# Design review of a minibinder against a Siphonobacter DUF4907 protein

The target is a DUF4907 domain-containing protein from Siphonobacter, and the sequence used may represent a single domain of it.

Target sequence: MFRKRWVWFLFIIGLVAVSFYFWKSRSSSYEVSVFKTDIGWGYQISNQGKPYIRQPMIPGIDGEKGFKDAEQAEAAGKLVLHKIENQEFPPSLTVEELKELGVEIP

The site centres on two stretches of the target. A strand region from Lys50 to Gln55 offers backbone hydrogen bonds and a mix of charged and hydrophobic side chains. A loop from Gln87 to Thr94 presents the rings of Phe89, Pro90 and Pro91, followed by the hydroxyl of Ser92.

Starting binder, 92 residues: MKLRKYLVTKVRLRKKSEDGNDKYMYLQGYKALKGNSYKIYLIGDEIEIYNFKSEKAFSKKFKKLLDKFASDDNYEVLGIDSKEEEIEEEDQ

Structure prediction before any mutation:
């Protein structure tokens, strides 16, 4: 049985190339930030530092209520950003999707 | 008449004014849950209506309009809300 050191070397180079490709493909001009208001937490999507979407309250529910905390607002904002990056327009969230993220619906 | 279910997405746009009299516009997308019916309404001083037979064309146009307003310093994009709604349509 031959030991194939070249095959291992090429395999490692391939793994490094794939890892770099996945790292670079995560790069985005869009960013998520969170902010607090009198009614709770919201998220903002920015594009190259410019405001793109400002969402001060939980979408798709009755009433004007913000997210319970920054973690829930950020989770919602990151899913919206994911949809934007995958060309899913409108990048909207349903109550069902929010529940799957662990967002508490009042 | 026929009832069809749509995922209706509404985006509020605020048009900033130097005199402080801001105006609101609405960008609305209607995506049929079954079938190939997709519509976009841009509601302001006038109503613009776009009809599509494919989800790809609808999504591309919605993005183009959203990007247009988000990149315009005179406008602010104020949230996105989505809800499933049943809409009456004429059978002809």
């Amino acid at each position: 049985m031959f030991r194939k050191r070249w095959v291992w070397f090429l395999f490692i180079i391939g793994l490094v190339a794939v890892s770099f490709y996945f790292w670079k493909s995560r790069s985005s001009s869009y960013e998520v930030s969170v902010f607090k208001t009198d009614i709770g937490w919201g998220y903002q999507i920015s594009n190259q530092g410019k405001p793109y979407i400002r969402q001060p309250m939980i979408p798709g529910i009755d009433g004007e209520k913000g997210f319970k905390d920054a973690e829930q607002a950020e989770a919602a904002g990151k899913l919206v950003l994911h949809k934007i990056e995958n060309q899913e327009f409108p990048p909207s969230l349903t109550v069902e999707e929010l529940k799957e993220l662990g967002v508490e619906i009042p | 008449m026929k009832l069809r279910k749509y995922l209706v997405t509404k985006v509020r746009l605020r048009k900033k004014s130097e005199d402080g009299n801001d105006k609101y516009m609405y960008l609305q997308g209607y995506k049929a849950l079954k079938g190939n019916s997709y519509k976009i309404y841009l509601i302001g001083d006038e109503i613009e209506i776009y009809n599509f037979k494919s989800e790809k064309a609808f999504s591309k146009k919605f993005k183009k309009l959203l990007d247009k307003f988000a990149s315009d310093d005179n406008y602010e994009v104020l949230g996105i809300d989505s809800k499933e709604e049943e809409i009456e349509e004429e059978d002809q």

The binder's first helix lies against target Tyr52, Phe89 and Pro90, its fifth strand pairs with the target backbone at Arg54, and Thr9 of its first strand touches target Pro90. All structures and outcomes here are predictions, with no measured affinities behind them. Each variant is made from the template, meaning the best design up to that point.

1. I49K leaves predicted affinity about where it was. Binder position 49, in the fourth strand, has no lasting contact with the target as either isoleucine or lysine, which probably explains why the added charge matters so little. The starting design remains the template.

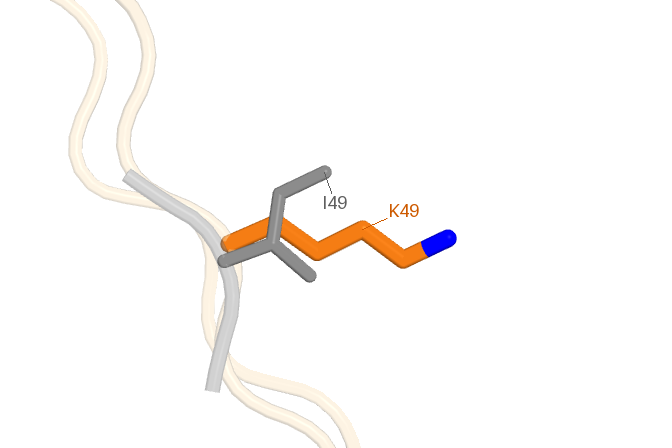
I49K is shown with the old side chain in gray and the new in orange; target residues, blue in these close-ups, are too distant to appear here. Dashes in these pictures mark polar contacts in a single prediction; the text follows the consensus of the predictions, so the two can differ.

2. F58Y is predicted to improve binding. This helix residue rests against target Pro90 before and after, and aromatic rings generally stack well on proline. Elsewhere, binder Ser59 loses a hydrogen bond to the backbone of target Gln87, and binder Phe62 loses contact with target Phe89. The added hydroxyl has no evident partner, so the contacts do not explain the gain. Tyr58 joins the template.

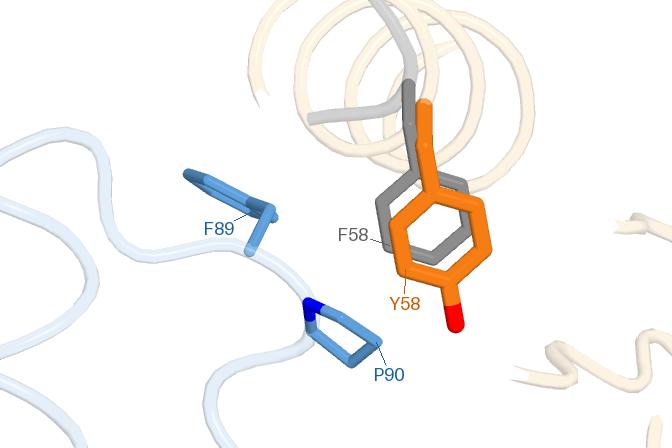
F58Y is shown beside target Phe89 and Pro90.

3. With L78T, the prediction is essentially unchanged. Leucine at this fifth-strand position only grazes target Arg54, and threonine makes similarly faint contact with target Arg54 and Pro56. Backbone hydrogen bonds from binder Ser71 and Gly79 disappear, as does a salt bridge from binder Lys83 to target Asp62, at no apparent net cost. The substitution is not kept.

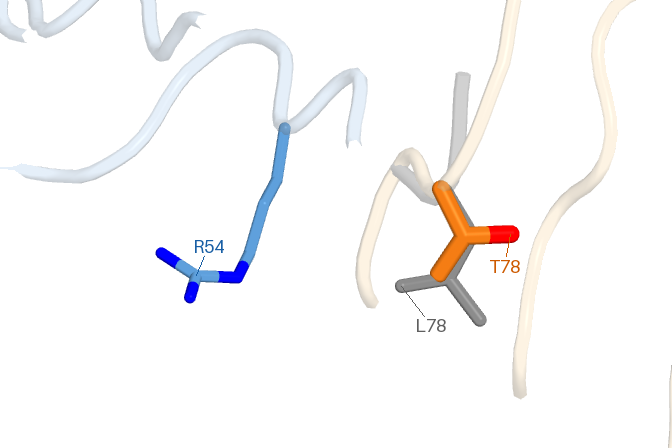
L78T is shown with target Arg54.

4. L78E and G79F together come out ahead in the prediction. Binder Glu78 settles against target Pro56, where leucine had little contact with anything. Binder Gly79 offered only backbone pairing with target Arg54, whereas Phe79 sets its ring among target Ile53, Pro91 and Ser92 and bonds through its backbone to target Gln55. It takes over much of the role of binder Ile80, which now pairs with the backbone of target Gly60. Binder Thr9 also gains a hydrogen bond to target Ser92. A ring bridging the target's strand and loop is a plausible benefit, but neither substitution is tested alone. Both enter the template.

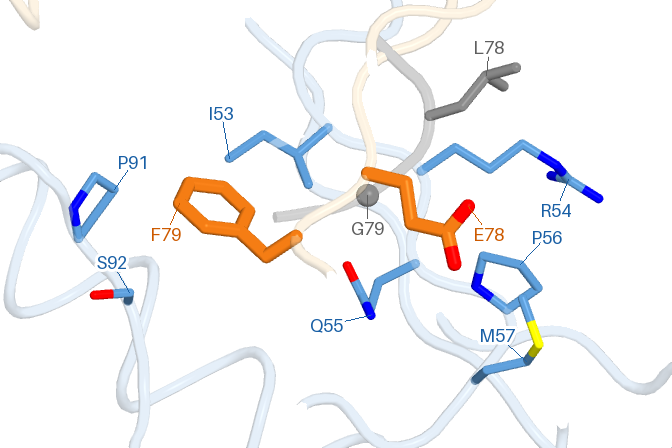
L78E and G79F are shown with target Ile53 through Met57, Pro91 and Ser92.

5. K63V makes predicted affinity fall sharply. Both side chains reach from the helix to target Phe89, but the hydrogen bond between binder Thr9 and target Ser92 is lost. Lysine's long hydrocarbon stem may cover the ring better, and valine's branched shape is generally less suited to a helix. The template keeps Lys63.

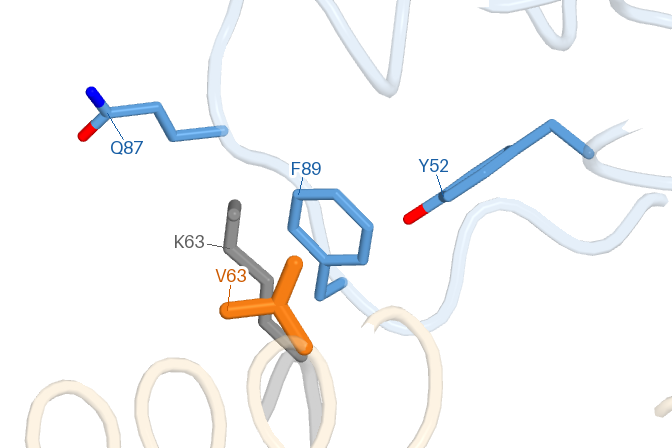
K63V is shown with target Tyr52, Gln87 and Phe89.

6. The T9W variant is much less likely to bind, by the model. Tryptophan in the first strand still touches target Pro90 and Ser92, but it does not reproduce threonine's hydrogen bond to that serine. A small polar group seems to suit this spot better than a bulky ring, and binder Thr9 stays.

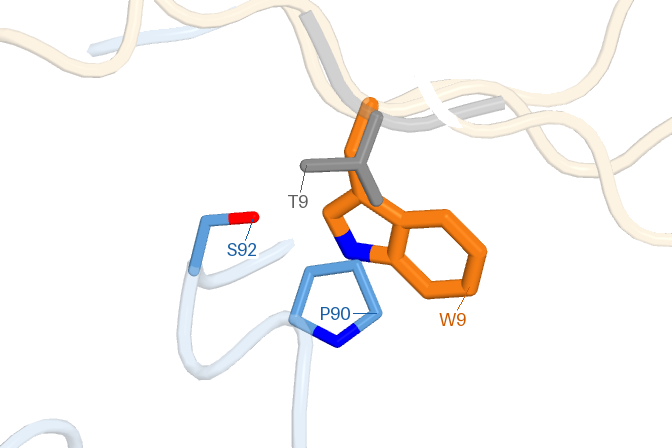
T9W is shown next to target Pro90 and Ser92.

7. With V77I, predicted affinity rises. Like valine, isoleucine at this fifth-strand position lies against target Ile53 and pairs with the backbone of target Arg54. Its extra carbon may fill the space more snugly while preserving a branched shape that favors strands. Binder Phe62 regains target Phe89 and binder Phe79 reaches target Pro90, although binder Leu66 leaves target Tyr52. Ile77 is carried forward.

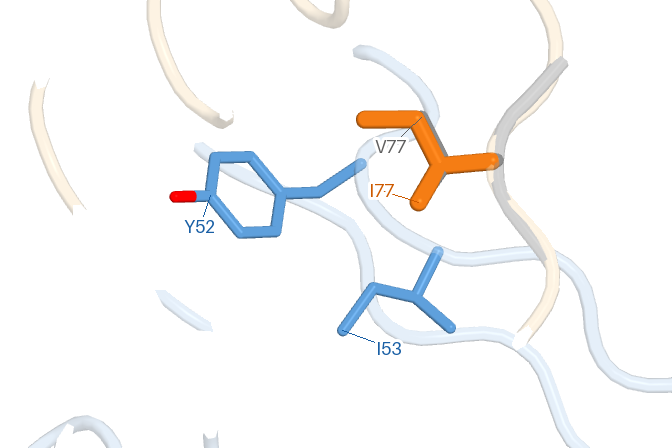
V77I is shown with target Tyr52 and Ile53.

8. S59A combined with E78V comes out far behind in the prediction. In the helix, Ala59 still touches target Phe89 but lacks the hydroxyl that bonded to its backbone. In the fifth strand, Val78 only brushes target Arg54 and Pro56, giving up glutamate's firmer contact with the proline. Binder Ile80 loses its pairing with target Gly60, and a restored salt bridge from binder Lys83 to target Asp62 does not rescue the design. This variant alone cannot apportion the damage, and neither substitution is kept.

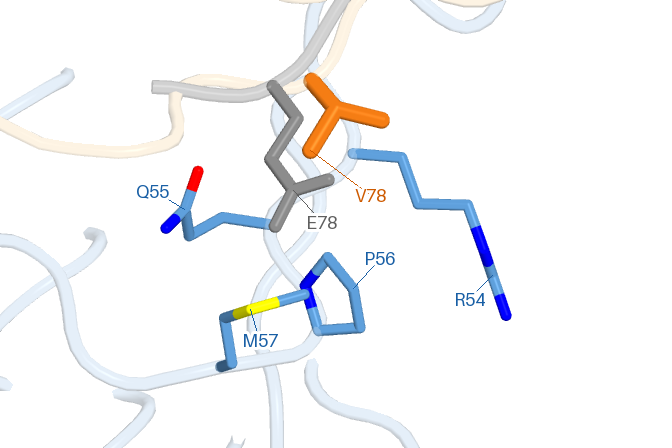
E78V is shown with target Arg54, Gln55, Pro56 and Met57.

9. M25K has little effect on predicted binding. Neither residue at this second-strand position holds a contact with the target. Two salt bridges drop out elsewhere, binder Asp73 to target Lys50 and binder Glu76 to target Arg54, suggesting that they contribute little. The template is unchanged.

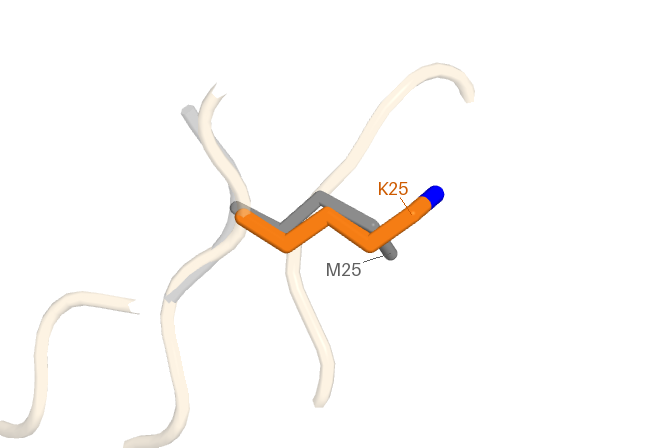
M25K is shown with no target residue near enough to draw.

10. S71F with E76Q finishes about level with the template in the prediction. Phe71, on the helix, keeps the backbone hydrogen bond to target Lys50 and adds contact with target Asn47 and Tyr52. Gln76, on the fifth strand, still lies along target Arg54 but has no charge for a salt bridge. Gains and losses may cancel, or both may be small. Neither substitution is adopted.

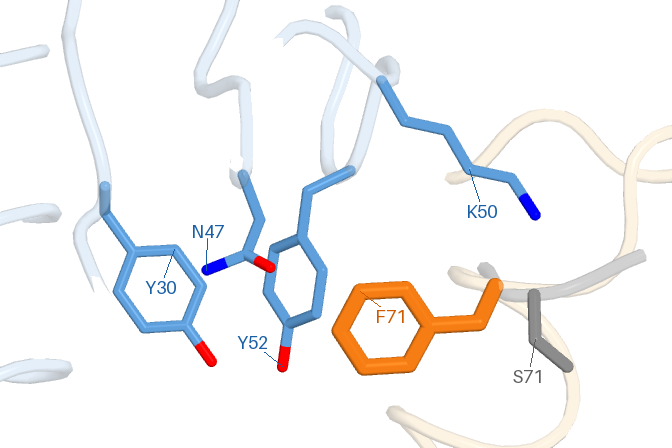
S71F is shown among target Tyr30, Asn47, Lys50 and Tyr52.

11. S59A on its own is expected to bind about as well as the template. The hydrogen bond to the backbone of target Phe89 goes, while contact with that residue remains. The bond therefore looks dispensable, which points to E78V, alone or in combination with S59A, as the source of the loss in variant 8. The template retains Ser59.

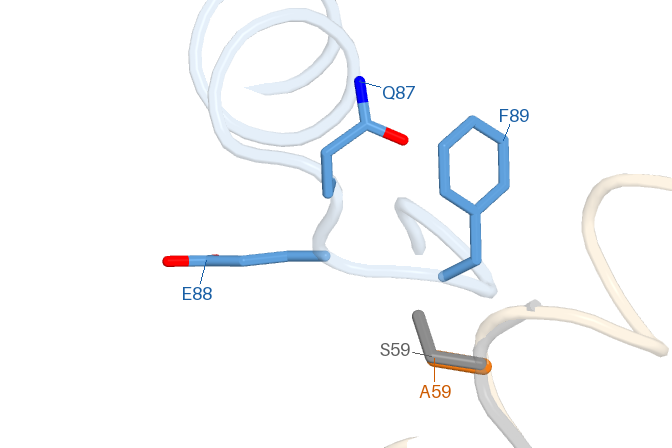
S59A is shown with target Gln87, Glu88 and Phe89.

12. S82H is predicted to impair binding. Serine at this fifth-strand position hydrogen-bonds to target Ser92, whereas histidine spreads across target Ser92, Leu93 and Thr94 without that bond. Binder Thr9 loses its bond to the same serine, and binder Phe62 and Phe79 each lose a contact with the target loop. Broader contact seems a poor trade for these polar interactions, and binder Ser82 stays.

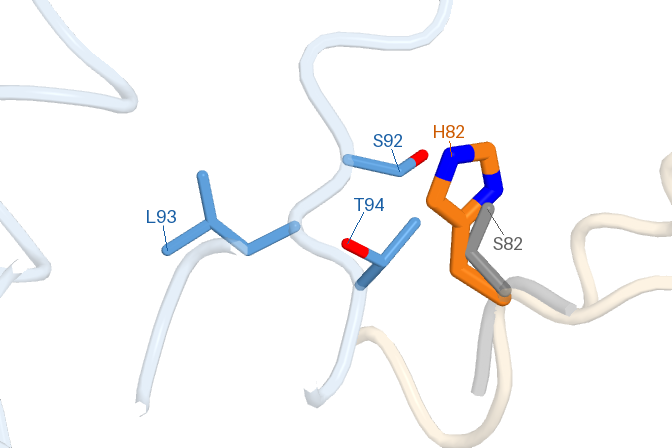
S82H is shown beside target Ser92, Leu93 and Thr94.

13. Predicted affinity holds roughly steady with D73S. This binder loop residue gives up its salt bridge to target Lys50 and makes no stable contact in its place, while binder Ser71 loses its backbone bond to the same lysine. As in variant 9, the charge pair seems to add little, perhaps because water competes for it. The substitution is not carried forward.

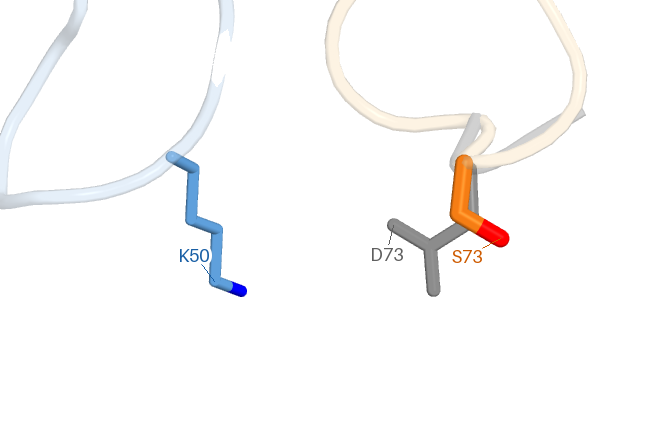
D73S is shown with target Lys50.

14. S82G is expected to give a far weaker binder. Glycine has no hydroxyl to offer target Ser92 and only skims that residue and target Gly60, Leu93 and Thr94. Binder Phe62 again parts from target Phe89, and binder Phe79 from target Pro90. Since both a larger and a smaller residue fare worse, the missing hydrogen bond is a likely shared cause, and glycine's flexibility may also loosen the strand. The template stands.

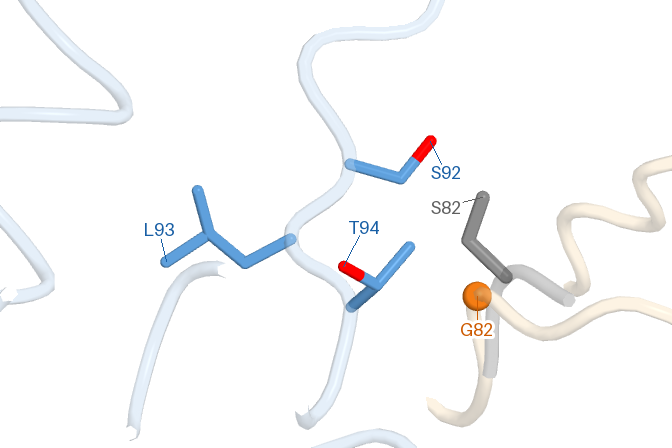
S82G is shown with target Ser92, Leu93 and Thr94.

15. When I77S is paired with S82T, predicted affinity falls steeply. Binder Ser77 bonds to the backbone of target Tyr52, but isoleucine's contact with target Ile53 and its pairing with target Arg54 are gone. Binder Thr82 pairs with the backbone of target Gly60 and touches target Ser92 without bonding to it, despite having a hydroxyl. Binder Phe79 also loses target Pro90 and Ser92. The strand appears to sit differently, and either substitution could be responsible. Both are dropped.

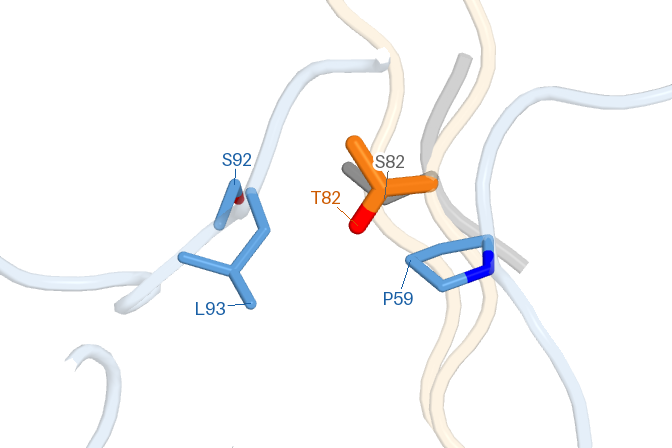
S82T is shown with target Pro59, Ser92 and Leu93, with the old binder overlaid on the new pose.

16. I77A together with E78D is predicted to impair binding severely. Binder Ala77 keeps the backbone pairing with target Arg54 but no longer reaches target Ile53. Binder Asp78 keeps its charge but, being one carbon shorter, loses target Pro56 and only grazes target Arg54. Binder Glu76 also lets go of that arginine, while binder Phe79 gains a backbone bond to it. Backbone pairing apparently cannot replace side-chain packing, though the effects of the two substitutions are not separated. Neither is kept.

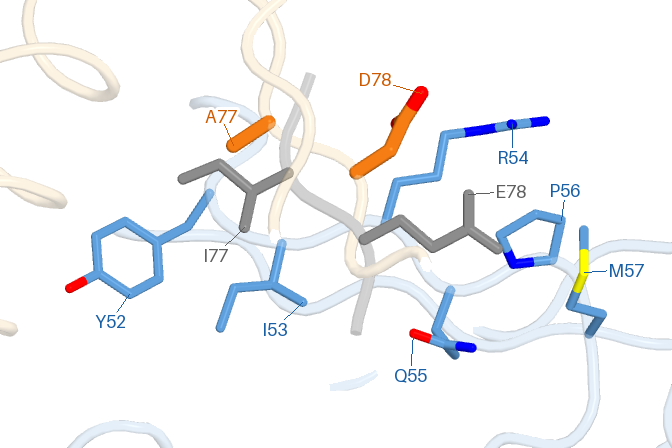
I77A and E78D are shown with target Tyr52 through Met57.

The best design is variant 7, which carries F58Y, V77I, L78E and G79F. It comes out far ahead of the starting binder in the prediction, and its interface is modelled with confidence.

Final sequence: MKLRKYLVTKVRLRKKSEDGNDKYMYLQGYKALKGNSYKIYLIGDEIEIYNFKSEKAYSKKFKKLLDKFASDDNYEIEFIDSKEEEIEEEDQ

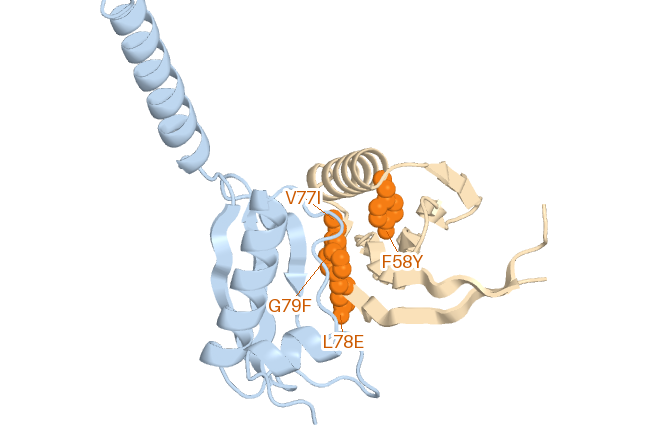
The whole final complex is shown with the target in pale blue, the binder in pale orange and the side chains that differ from the start as orange spheres.

For this target, the predictions favor a binder strand that pairs with the target backbone and also fills the space beside it. That means isoleucine at binder position 77 against target Ile53, glutamate at 78 with the reach to meet target Pro56, and phenylalanine at 79 between target Ile53 and Pro91, the last two having been introduced only as a pair. On the helix, they favor Tyr58 against target Pro90 and the long side chain of Lys63 against target Phe89. Target Ser92 appears best served by small hydroxyl-bearing partners, binder Thr9 and Ser82.

The predictions disfavor tryptophan at binder position 9, valine at 63, and histidine or glycine at 82. Shorter side chains in place of binder Ile77 or Glu78 also look risky, although that evidence comes from double substitutions. Binder positions 25 and 49, the hydroxyl of binder Ser59 and the salt bridges to target Lys50 and Arg54 appear to leave more room for change.